The surface this nanobody covers is mostly one face of a helix, where charged and nonpolar side chains alternate, together with a nearby loop and the end of the chain. It belongs to a polymerase beta nucleotidyltransferase domain-containing protein from Clostridia.

Target sequence: MVMPVDISHYVLGHRERVKNEDQKREKFLAEAIYKAKQIAGELPRVFPGVEVYLFGSLTTEFYELTSDIDLAIKGLREEDYFKALKIAEEIGAPISVDLVQVEYAQETLQKNIEREGVKL

Starting nanobody: EVQLVESGGGLVQPGGSLRLSCAASGFHFFLDFMSWVRQAPGKGLEWVATIGSFSVTTDYVDSVKGRFTISRDNAKKSLYLQMNSLRAEDTAVYYCAKSIILDFELHMDYRGQGTLVTVSS

The predicted pose of the binder on its target:
């Protein structure tokens, strides 16, 4: 079993300037994934029964500093979409969020999410 | 549920080497930064090393730079720490930790039970 641990002061005390753009991109990825997980925790709380998936560039090594958090949601009623999007955008800020309802997505996008999506 | 199981510790003489392993389960290992932390007898936790999701970022506490190497194998959901040129002050329980970098702060939400490394003559 696990317990939370916070040792952040060790990292800050030994910080070197990030030497290359690859490290900056990977650290952006870490923050974006953390926010994605926060969104995936909140949406099922507000909309019981929904499932949230991460897809797109954040699941690959080809991410960019300007990448959106690409989320897919299953089980959300169509009329709740903009409410869910607002919640996701507030948590994800300042990183942009793209929220896709799987049931209403184009078939090619549905297949991509099914093949490559990571359920959060 | 998240599980992290460390192994590979033991008794070793100064100047020796050990390789620690950590088996991960219960989460999408490749999405997370991973870290090693250690706790020397009677002391608090000390961050040792961190590796990014795709092994692009590696960073180490100054006292182990050049001697320790962190690595990961995402297919095997495993994290490793190669420890060379061990010193008495490296004696500690070593923990594998699931971690996040946010606003240049390292946050760790889970760790295993640890594996003991003793460096002694």
């Amino acid at each position: 079993m696990v317990m939370p641990v916070d040792i952040s002061h060790y990292v800050l005390g030994h910080r070197e300037r990030v030497k290359n753009e690859d490290q900056k991109r990977e650290k952006f990825l870490a923050e974006a994934i953390y926010k994605a997980k926060q969104i995936a925790g909140e949406l099922p709380r507000v909309f019981p029964g929904v499932e949230v998936y991460l897809f797109g560039s954040l699941t690959t090594e080809f991410y960019e500093l300007t990448s959106d958090i690409d989320l897919a949601i299953k089980g959300l009623r169509e009329e709740d979409y903009f409410k869910a999007l607002k919640i996701a955008e507030e948590i994800g800020a300042p990183i942009s969020v793209d929220l896709v309802q799987v049931e209403y997505a184009q078939e090619t996008l549905q297949k991509n999410i099914e093949r490559e999506g990571v359920k959060l | 549920e998240v599980q992290l199981v460390e192994s590979g510790g033991g008794l070793v003489q100064p100047g020796g080497s050990l390789r620690l392993s950590c088996a991960a389960s219960g989460f999408h290992f490749f999405l997370d930064f991973m870290s090693w932390v250690r706790q020397a007898p009677g002391k608090g936790l000390e961050w040792v090393a961190t590796i990014g999701s795709f092994s692009v970022t590696t960073d180490y506490v100054d006292s182990v730079k050049g001697r320790f190497t962190i690595s990961r194998d995402n297919a095997k959901k495993s994290l490793y720490l190669q420890m060379n040129s061990l010193r008495a002050e490296d004696t500690a329980v070593y923990y594998c930790a699931k971690s996040i970098i946010l606003d240049f702060e390292l946050h760790m939400d889970y760790r295993g039970q640890g594996t003991l490394v003793t460096v002694s003559s």

Every structure and outcome here comes from computer prediction, with nothing measured in a lab. Residues are numbered sequentially along each chain, not by an antibody scheme, and the binder's three binding loops are CDR1, CDR2 and CDR3. Each step alters the working design, the best variant so far, and is compared with it.

## Step 1: Position 106

What happens on changing the binder's leucine 106 to isoleucine, in CDR3?

The replacement is expected to make little difference. It moves a branch in the side chain while keeping its size and nonpolar character. Neither version can be placed on the target with confidence, so there are no contacts to compare. The starting sequence remains the working design.

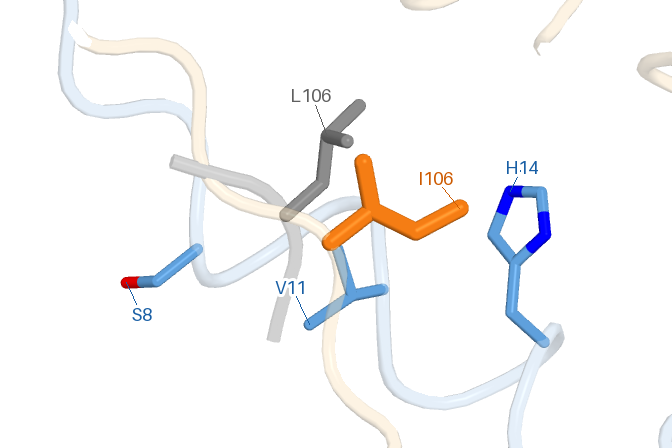
Leucine 106 to isoleucine, with the old side chain in gray, the new one in orange and target residues Ser8, Val11 and His14 in blue. In every panel, a dashed line is a polar contact in that particular model; the discussion ignores those that don't recur across predictions.

## Step 2: Position 56

How does the design respond to valine 56 to phenylalanine, in CDR2?

This is expected to help. With valine the binder has no reliable placement, whereas Phe56 rests against the target's Asp22 and Glu26 and hydrogen bonds through its backbone to Gln23 and Glu26. Valine has the same backbone groups, so the likely difference is the broad ring, which may cover enough of the helix to hold those groups in position. Phe56 joins the working design.

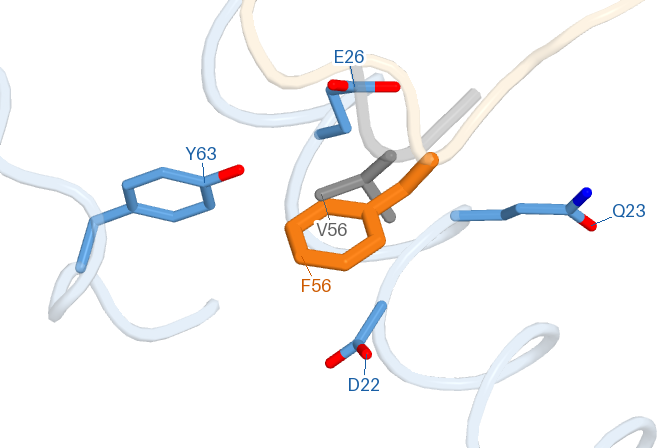
Valine 56 to phenylalanine, beside target residues Asp22, Gln23, Glu26 and Tyr63.

## Step 3: Position 55

What does serine 55 to tyrosine do, next door in CDR2?

It is expected to hurt. The backbone of Ser55 hydrogen bonds to the target's Glu26, and with tyrosine the binder's placement becomes uncertain. A bulky ring may crowd this part of the loop or alter the shape that aims its backbone at Glu26. Serine stays.

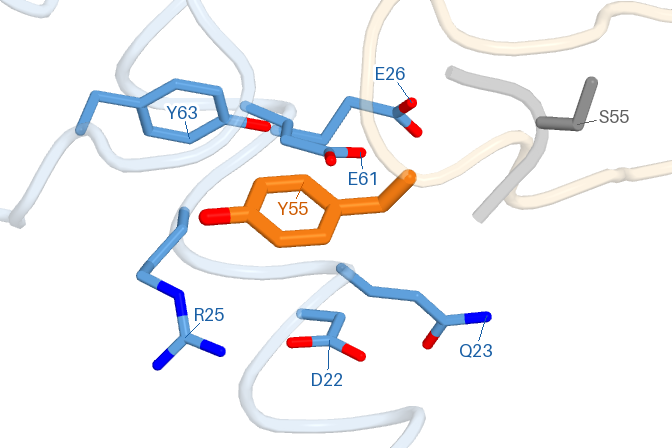
Serine 55 to tyrosine, overlaid on the earlier pose near target residues including Arg25, Glu26, Glu61 and Tyr63.

## Step 4: Position 33

In CDR1, what follows from phenylalanine 33 to tyrosine?

The added hydroxyl is expected to hurt. Phe33 lies against Glu26, Lys27 and Ala30 of the target helix, while the tyrosine variant has no dependable position. A polar group costs energy to bury unless it finds a partner, which may explain the preference for a plain ring. The working design keeps Phe33.

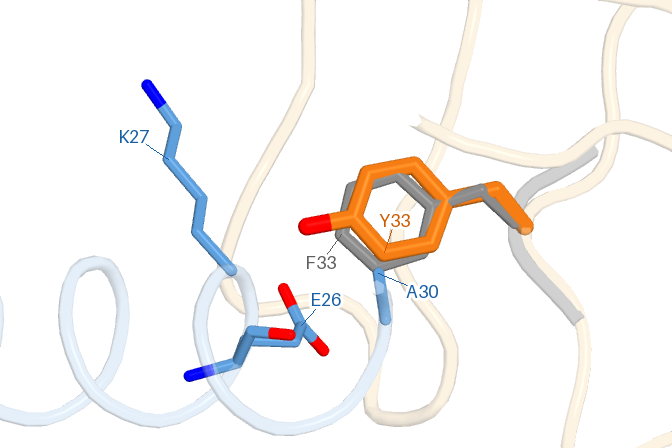
Phenylalanine 33 to tyrosine, with target residues Glu26, Lys27 and Ala30.

## Step 5: Position 53

How does serine 53 to tryptophan fare in CDR2?

This replacement is expected to hurt badly. Ser53 is another residue whose backbone hydrogen bonds to the target's Glu26, and with tryptophan the prediction no longer settles on an interface. The loop runs close to the helix here and probably has no room for so large a side chain. Ser53 is retained.

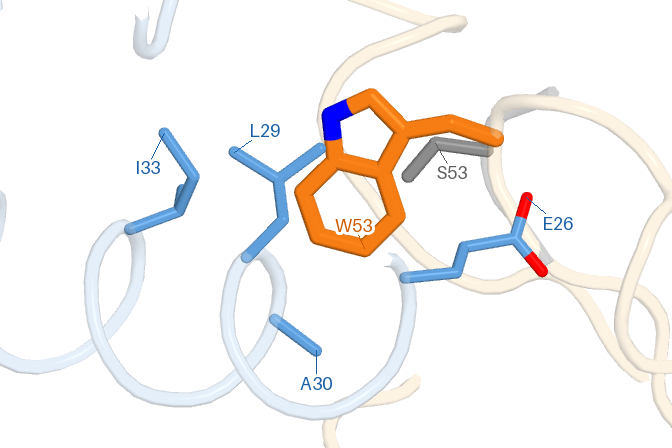
Serine 53 to tryptophan, overlaid on the earlier pose with target residues Glu26, Leu29, Ala30 and Ile33.

## Step 6: Positions 52 and 54

What comes of pairing glycine 52 to threonine with phenylalanine 54 to methionine, both in CDR2?

Together they are expected to hurt a great deal. Gly52 only grazes the target's Glu26. Phe54 makes a backbone hydrogen bond to that residue and sets its ring against Leu29, Thr60, Glu61 and Tyr63. The variant cannot be placed reliably.

Threonine may restrict the loop where glycine allowed it freedom, and flexible methionine may fill the ring's site poorly. This step cannot separate the two effects, and neither replacement is kept.

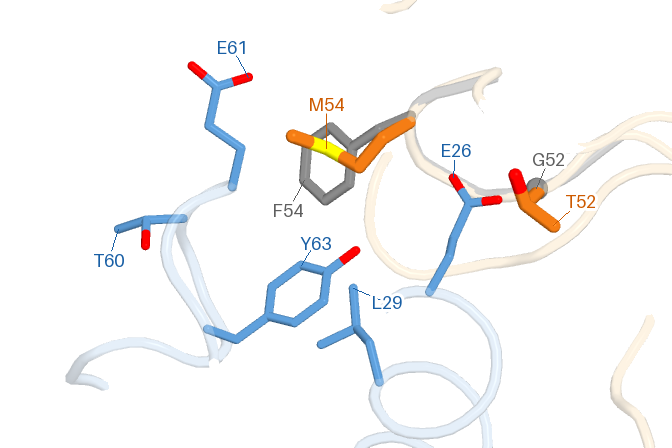
Glycine 52 to threonine and phenylalanine 54 to methionine, overlaid on the earlier pose with target residues Glu26, Leu29, Thr60, Glu61 and Tyr63.

## Step 7: Position 52

What is the effect of glycine 52 to arginine on its own?

Arginine is expected to hurt severely. Glycine's light contact with the target's Glu26 might suggest an opportunity for a salt bridge, but the variant has no trustworthy pose. Space or backbone freedom probably matters more than charge at this position, which would also fit the threonine variant. Gly52 remains.

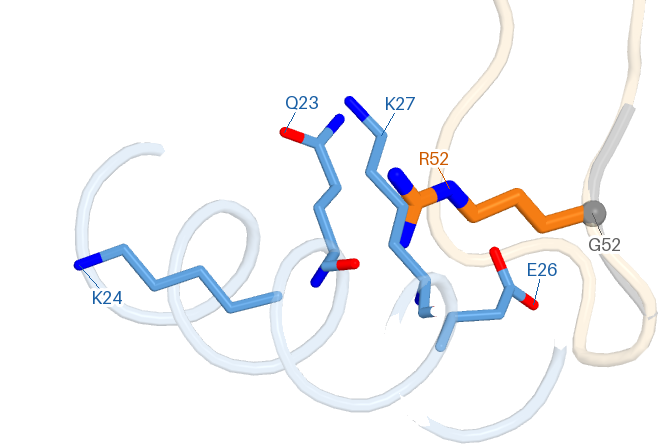
Glycine 52 to arginine, overlaid on the earlier pose with target residues Gln23, Lys24, Glu26 and Lys27.

## Step 8: Positions 58 and 104

What results from threonine 58 to isoleucine in CDR2, combined with phenylalanine 104 to glycine in CDR3?

The pair is expected to help. Thr58 only brushes the target's Lys19, and Ile58 has no lasting contact. Phe104 has no consistent partner either, but Gly104 forms a backbone hydrogen bond to the target's Glu31 as the binder shifts position.

Trading an unengaged ring for glycine may let CDR3 bend toward the helix, although neither replacement is tested alone and so neither can take the credit. Both enter the working design.

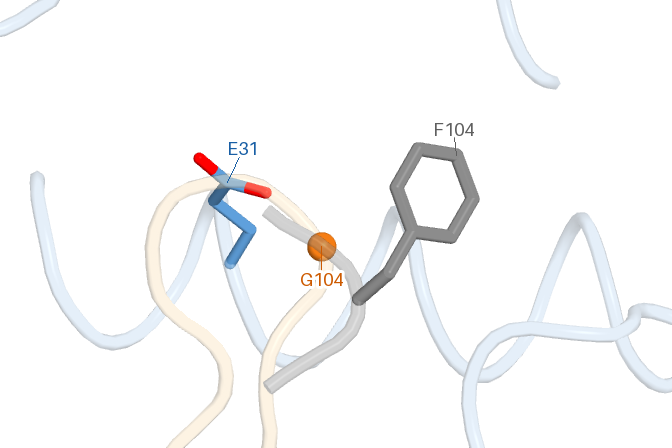
Phenylalanine 104 to glycine near the target's Glu31, with the old binder overlaid on the new pose.

## Step 9: Position 101

How does the design take isoleucine 101 to asparagine, in CDR3?

It is expected to hurt greatly. Ile101 sits against the target's Ala30 and Glu31, and with asparagine the binder's position is in doubt. Alanine's methyl group and the carbon stem of glutamate suit a nonpolar neighbor, so a polar amide is plausibly a poor match. Isoleucine stays.

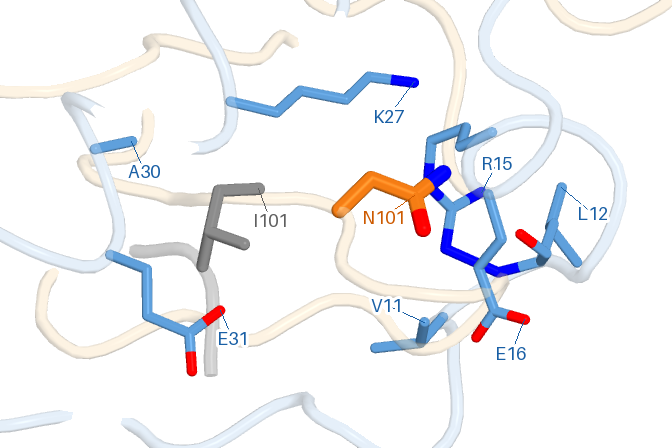
Isoleucine 101 to asparagine, overlaid on the earlier pose with target residues including Lys27, Ala30 and Glu31.

## Step 10: Positions 33 and 100

What if phenylalanine 33 to tyrosine in CDR1 comes with isoleucine 100 to methionine in CDR3?

The combination is expected to hurt. Tyr33 keeps phenylalanine's contacts with the target's Glu26 and Ala30 but loses Lys27, while Met100 meets the target's Tyr34 just as isoleucine does. The binder also moves. Its Phe30 gains contact with target Thr59, but its His28 loses a hydrogen bond to the backbone of target Lys119, and its Phe54 leaves target Thr60.

The result agrees with step 4, though methionine's share is unknown. Both replacements are dropped.

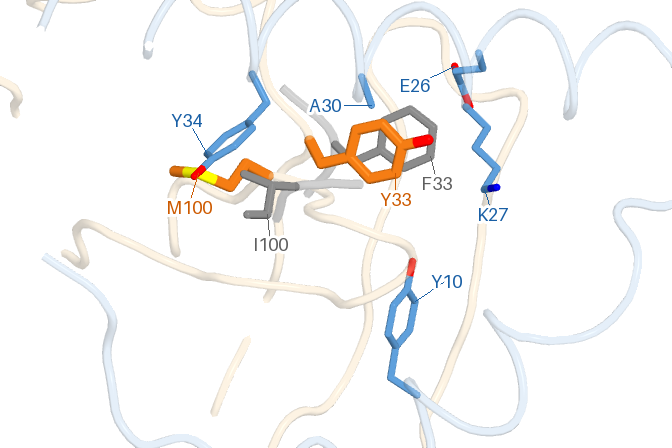
Phenylalanine 33 to tyrosine and isoleucine 100 to methionine, with target residues including Glu26, Lys27, Ala30 and Tyr34.

## Step 11: Positions 33 and 54

Where do phenylalanine 33 to methionine in CDR1 and phenylalanine 54 to asparagine in CDR2 leave the design?

Removing both rings is expected to hurt. In a shifted pose, Met33 reaches the target's Ala30 but no longer Glu26 or Lys27. Asn54 preserves the backbone hydrogen bond to Glu26 yet gives up the packing against Leu29, Thr60, Glu61 and Tyr63. Lost side-chain contact is the likely cause, though the cost cannot be divided between the positions. Both phenylalanines are retained.

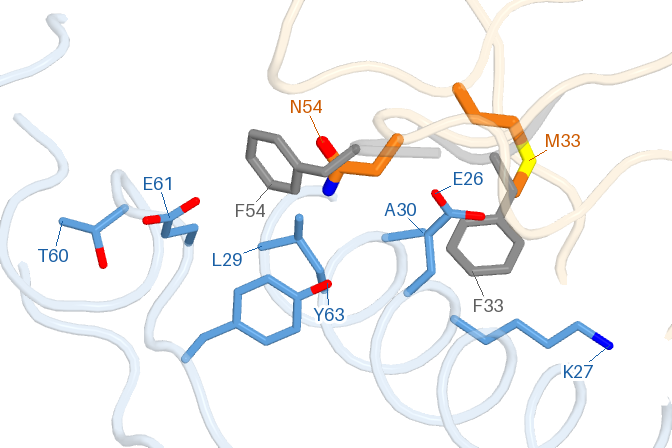
Phenylalanine 33 to methionine and phenylalanine 54 to asparagine, with target residues including Glu26, Leu29, Ala30 and Tyr63.

## Step 12: Position 52 in a new setting

With Ile58 and Gly104 now present, what does glycine 52 to arginine do?

Once again it is expected to hurt severely. Gly52 still just reaches the target's Glu26, and arginine again leaves the placement unresolved. The repeat suggests a local constraint in CDR2 that the intervening replacements do not relieve. Glycine stays.

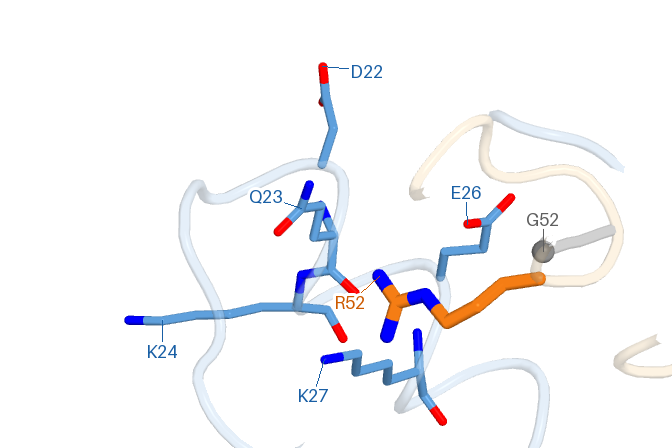
Glycine 52 to arginine, overlaid on the earlier pose with target residues Asp22, Gln23, Lys24, Glu26 and Lys27.

## Step 13: Positions 98 and 108

Within CDR3, how do lysine 98 to glutamate and methionine 108 to leucine fare together?

They are expected to hurt. Lys98 lies near the target's Lys37, which is also positive, and Met108 skims the target's Val5, Asp6 and Ile7. Neither new residue holds a stable contact. Reversing the charge should relieve repulsion, but no salt bridge appears, and the contacts lost at 108 are faint, so the contacts do not clearly explain the result. The working design is unchanged.

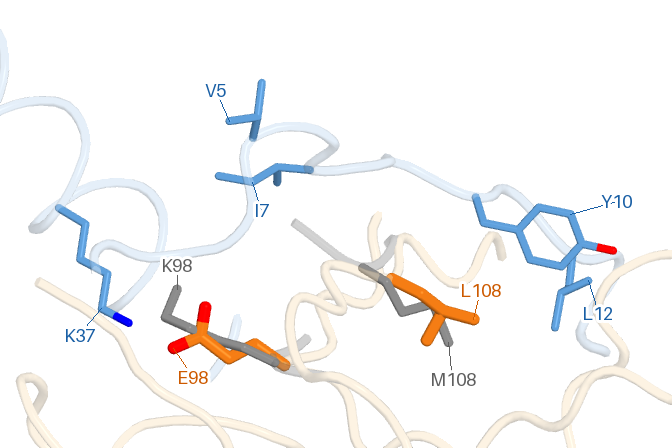
Lysine 98 to glutamate and methionine 108 to leucine, with target residues including Val5, Ile7 and Lys37.

## Step 14: Position 110

What happens with tyrosine 110 to isoleucine, at the base of CDR3?

This is expected to hurt. Tyr110 leans on Val2 and Met3 near the start of the target chain, whereas Ile110, in an altered pose, makes only glancing contact with Met3. The shorter side chain probably lacks the ring's reach. Tyr110 is kept.

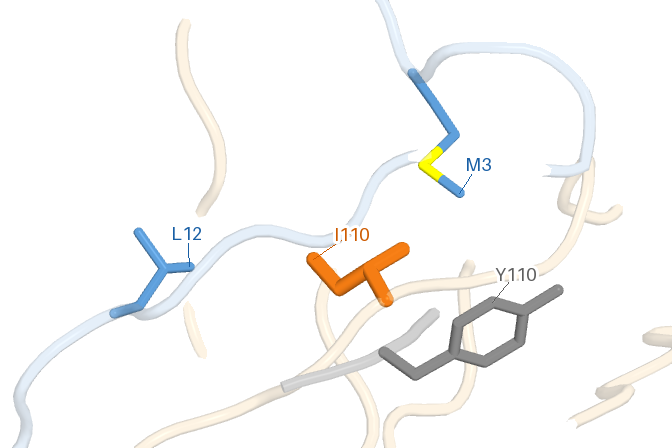
Tyrosine 110 to isoleucine near target residues Met3 and Leu12, with the old binder overlaid on the new pose.

## Step 15: Position 100

What does isoleucine 100 to tyrosine bring to CDR3?

It is expected to help a great deal. Both side chains lie against the target's Tyr34, and the binder shifts with the replacement. Since the partner is the same, the contacts alone do not account for the size of the gain. An aromatic ring may offer Tyr34 a broader surface, or the shift may improve the fit elsewhere. Tyr100 is carried forward.

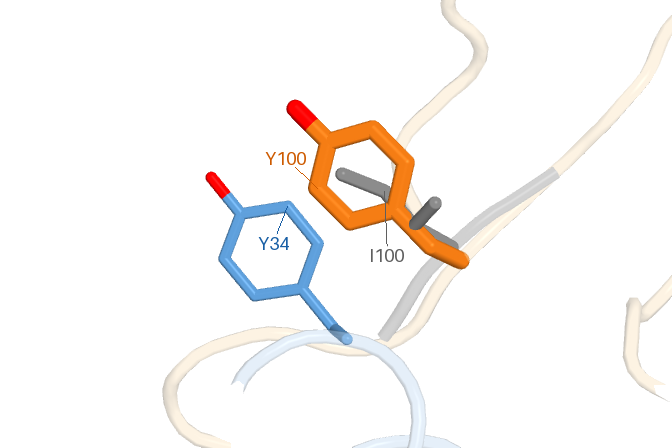
Isoleucine 100 to tyrosine, beside the target's Tyr34.

## What this target wants

The best design overall is that of step 15, which differs from the start by Phe56, Ile58, Tyr100 and Gly104. It ranks far above the start, and its predicted interface is moderately confident.

Final sequence: EVQLVESGGGLVQPGGSLRLSCAASGFHFFLDFMSWVRQAPGKGLEWVATIGSFSFTIDYVDSVKGRFTISRDNAKKSLYLQMNSLRAEDTAVYYCAKSYILDGELHMDYRGQGTLVTVSS

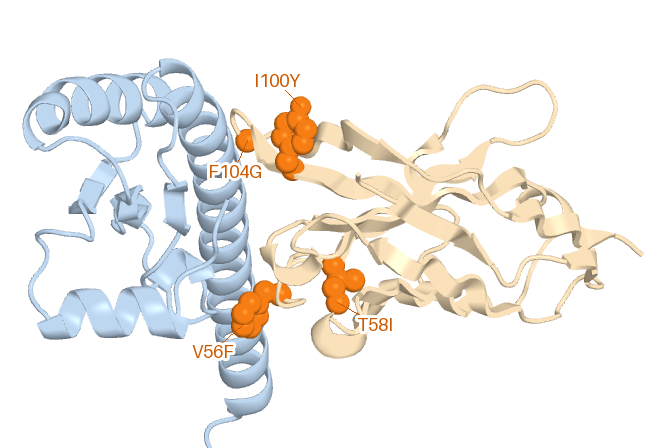
The final complex, with the target in pale blue, the binder in pale orange and the side chains that differ from the start as orange spheres.

The predictions favor a CDR2 whose backbone, from Ser53 through Thr57, hydrogen bonds to the target's Glu26. That loop does best with glycine at 52, small residues at 53 and 55, and phenylalanine at 54 and 56. In CDR1, the plain ring of Phe33 covers the helix, while Leu31 meets target Ile33 and Leu54, Asp32 forms a salt bridge with target Lys37, and His28 reaches target Val118 and Lys119. Those last three binder positions are not varied here.

In CDR3, the predictions favor tyrosine at 100 against the target's Tyr34 and a nonpolar residue at 101 over its Ala30. Glycine at 104, tested only alongside Ile58, offers its backbone to the target's Glu31. Tyrosine is preferred to isoleucine at 110, although its contacts are absent from the final pose.

The replacements predicted to be worth avoiding are bulky side chains at 52, 53 or 55, added polarity at 33 or 101, and the joint loss of the rings at 33 and 54. Variants that offer an opposite charge at 52 or 98 also rank lower, so a charged neighbor on this target is not reason enough for a replacement.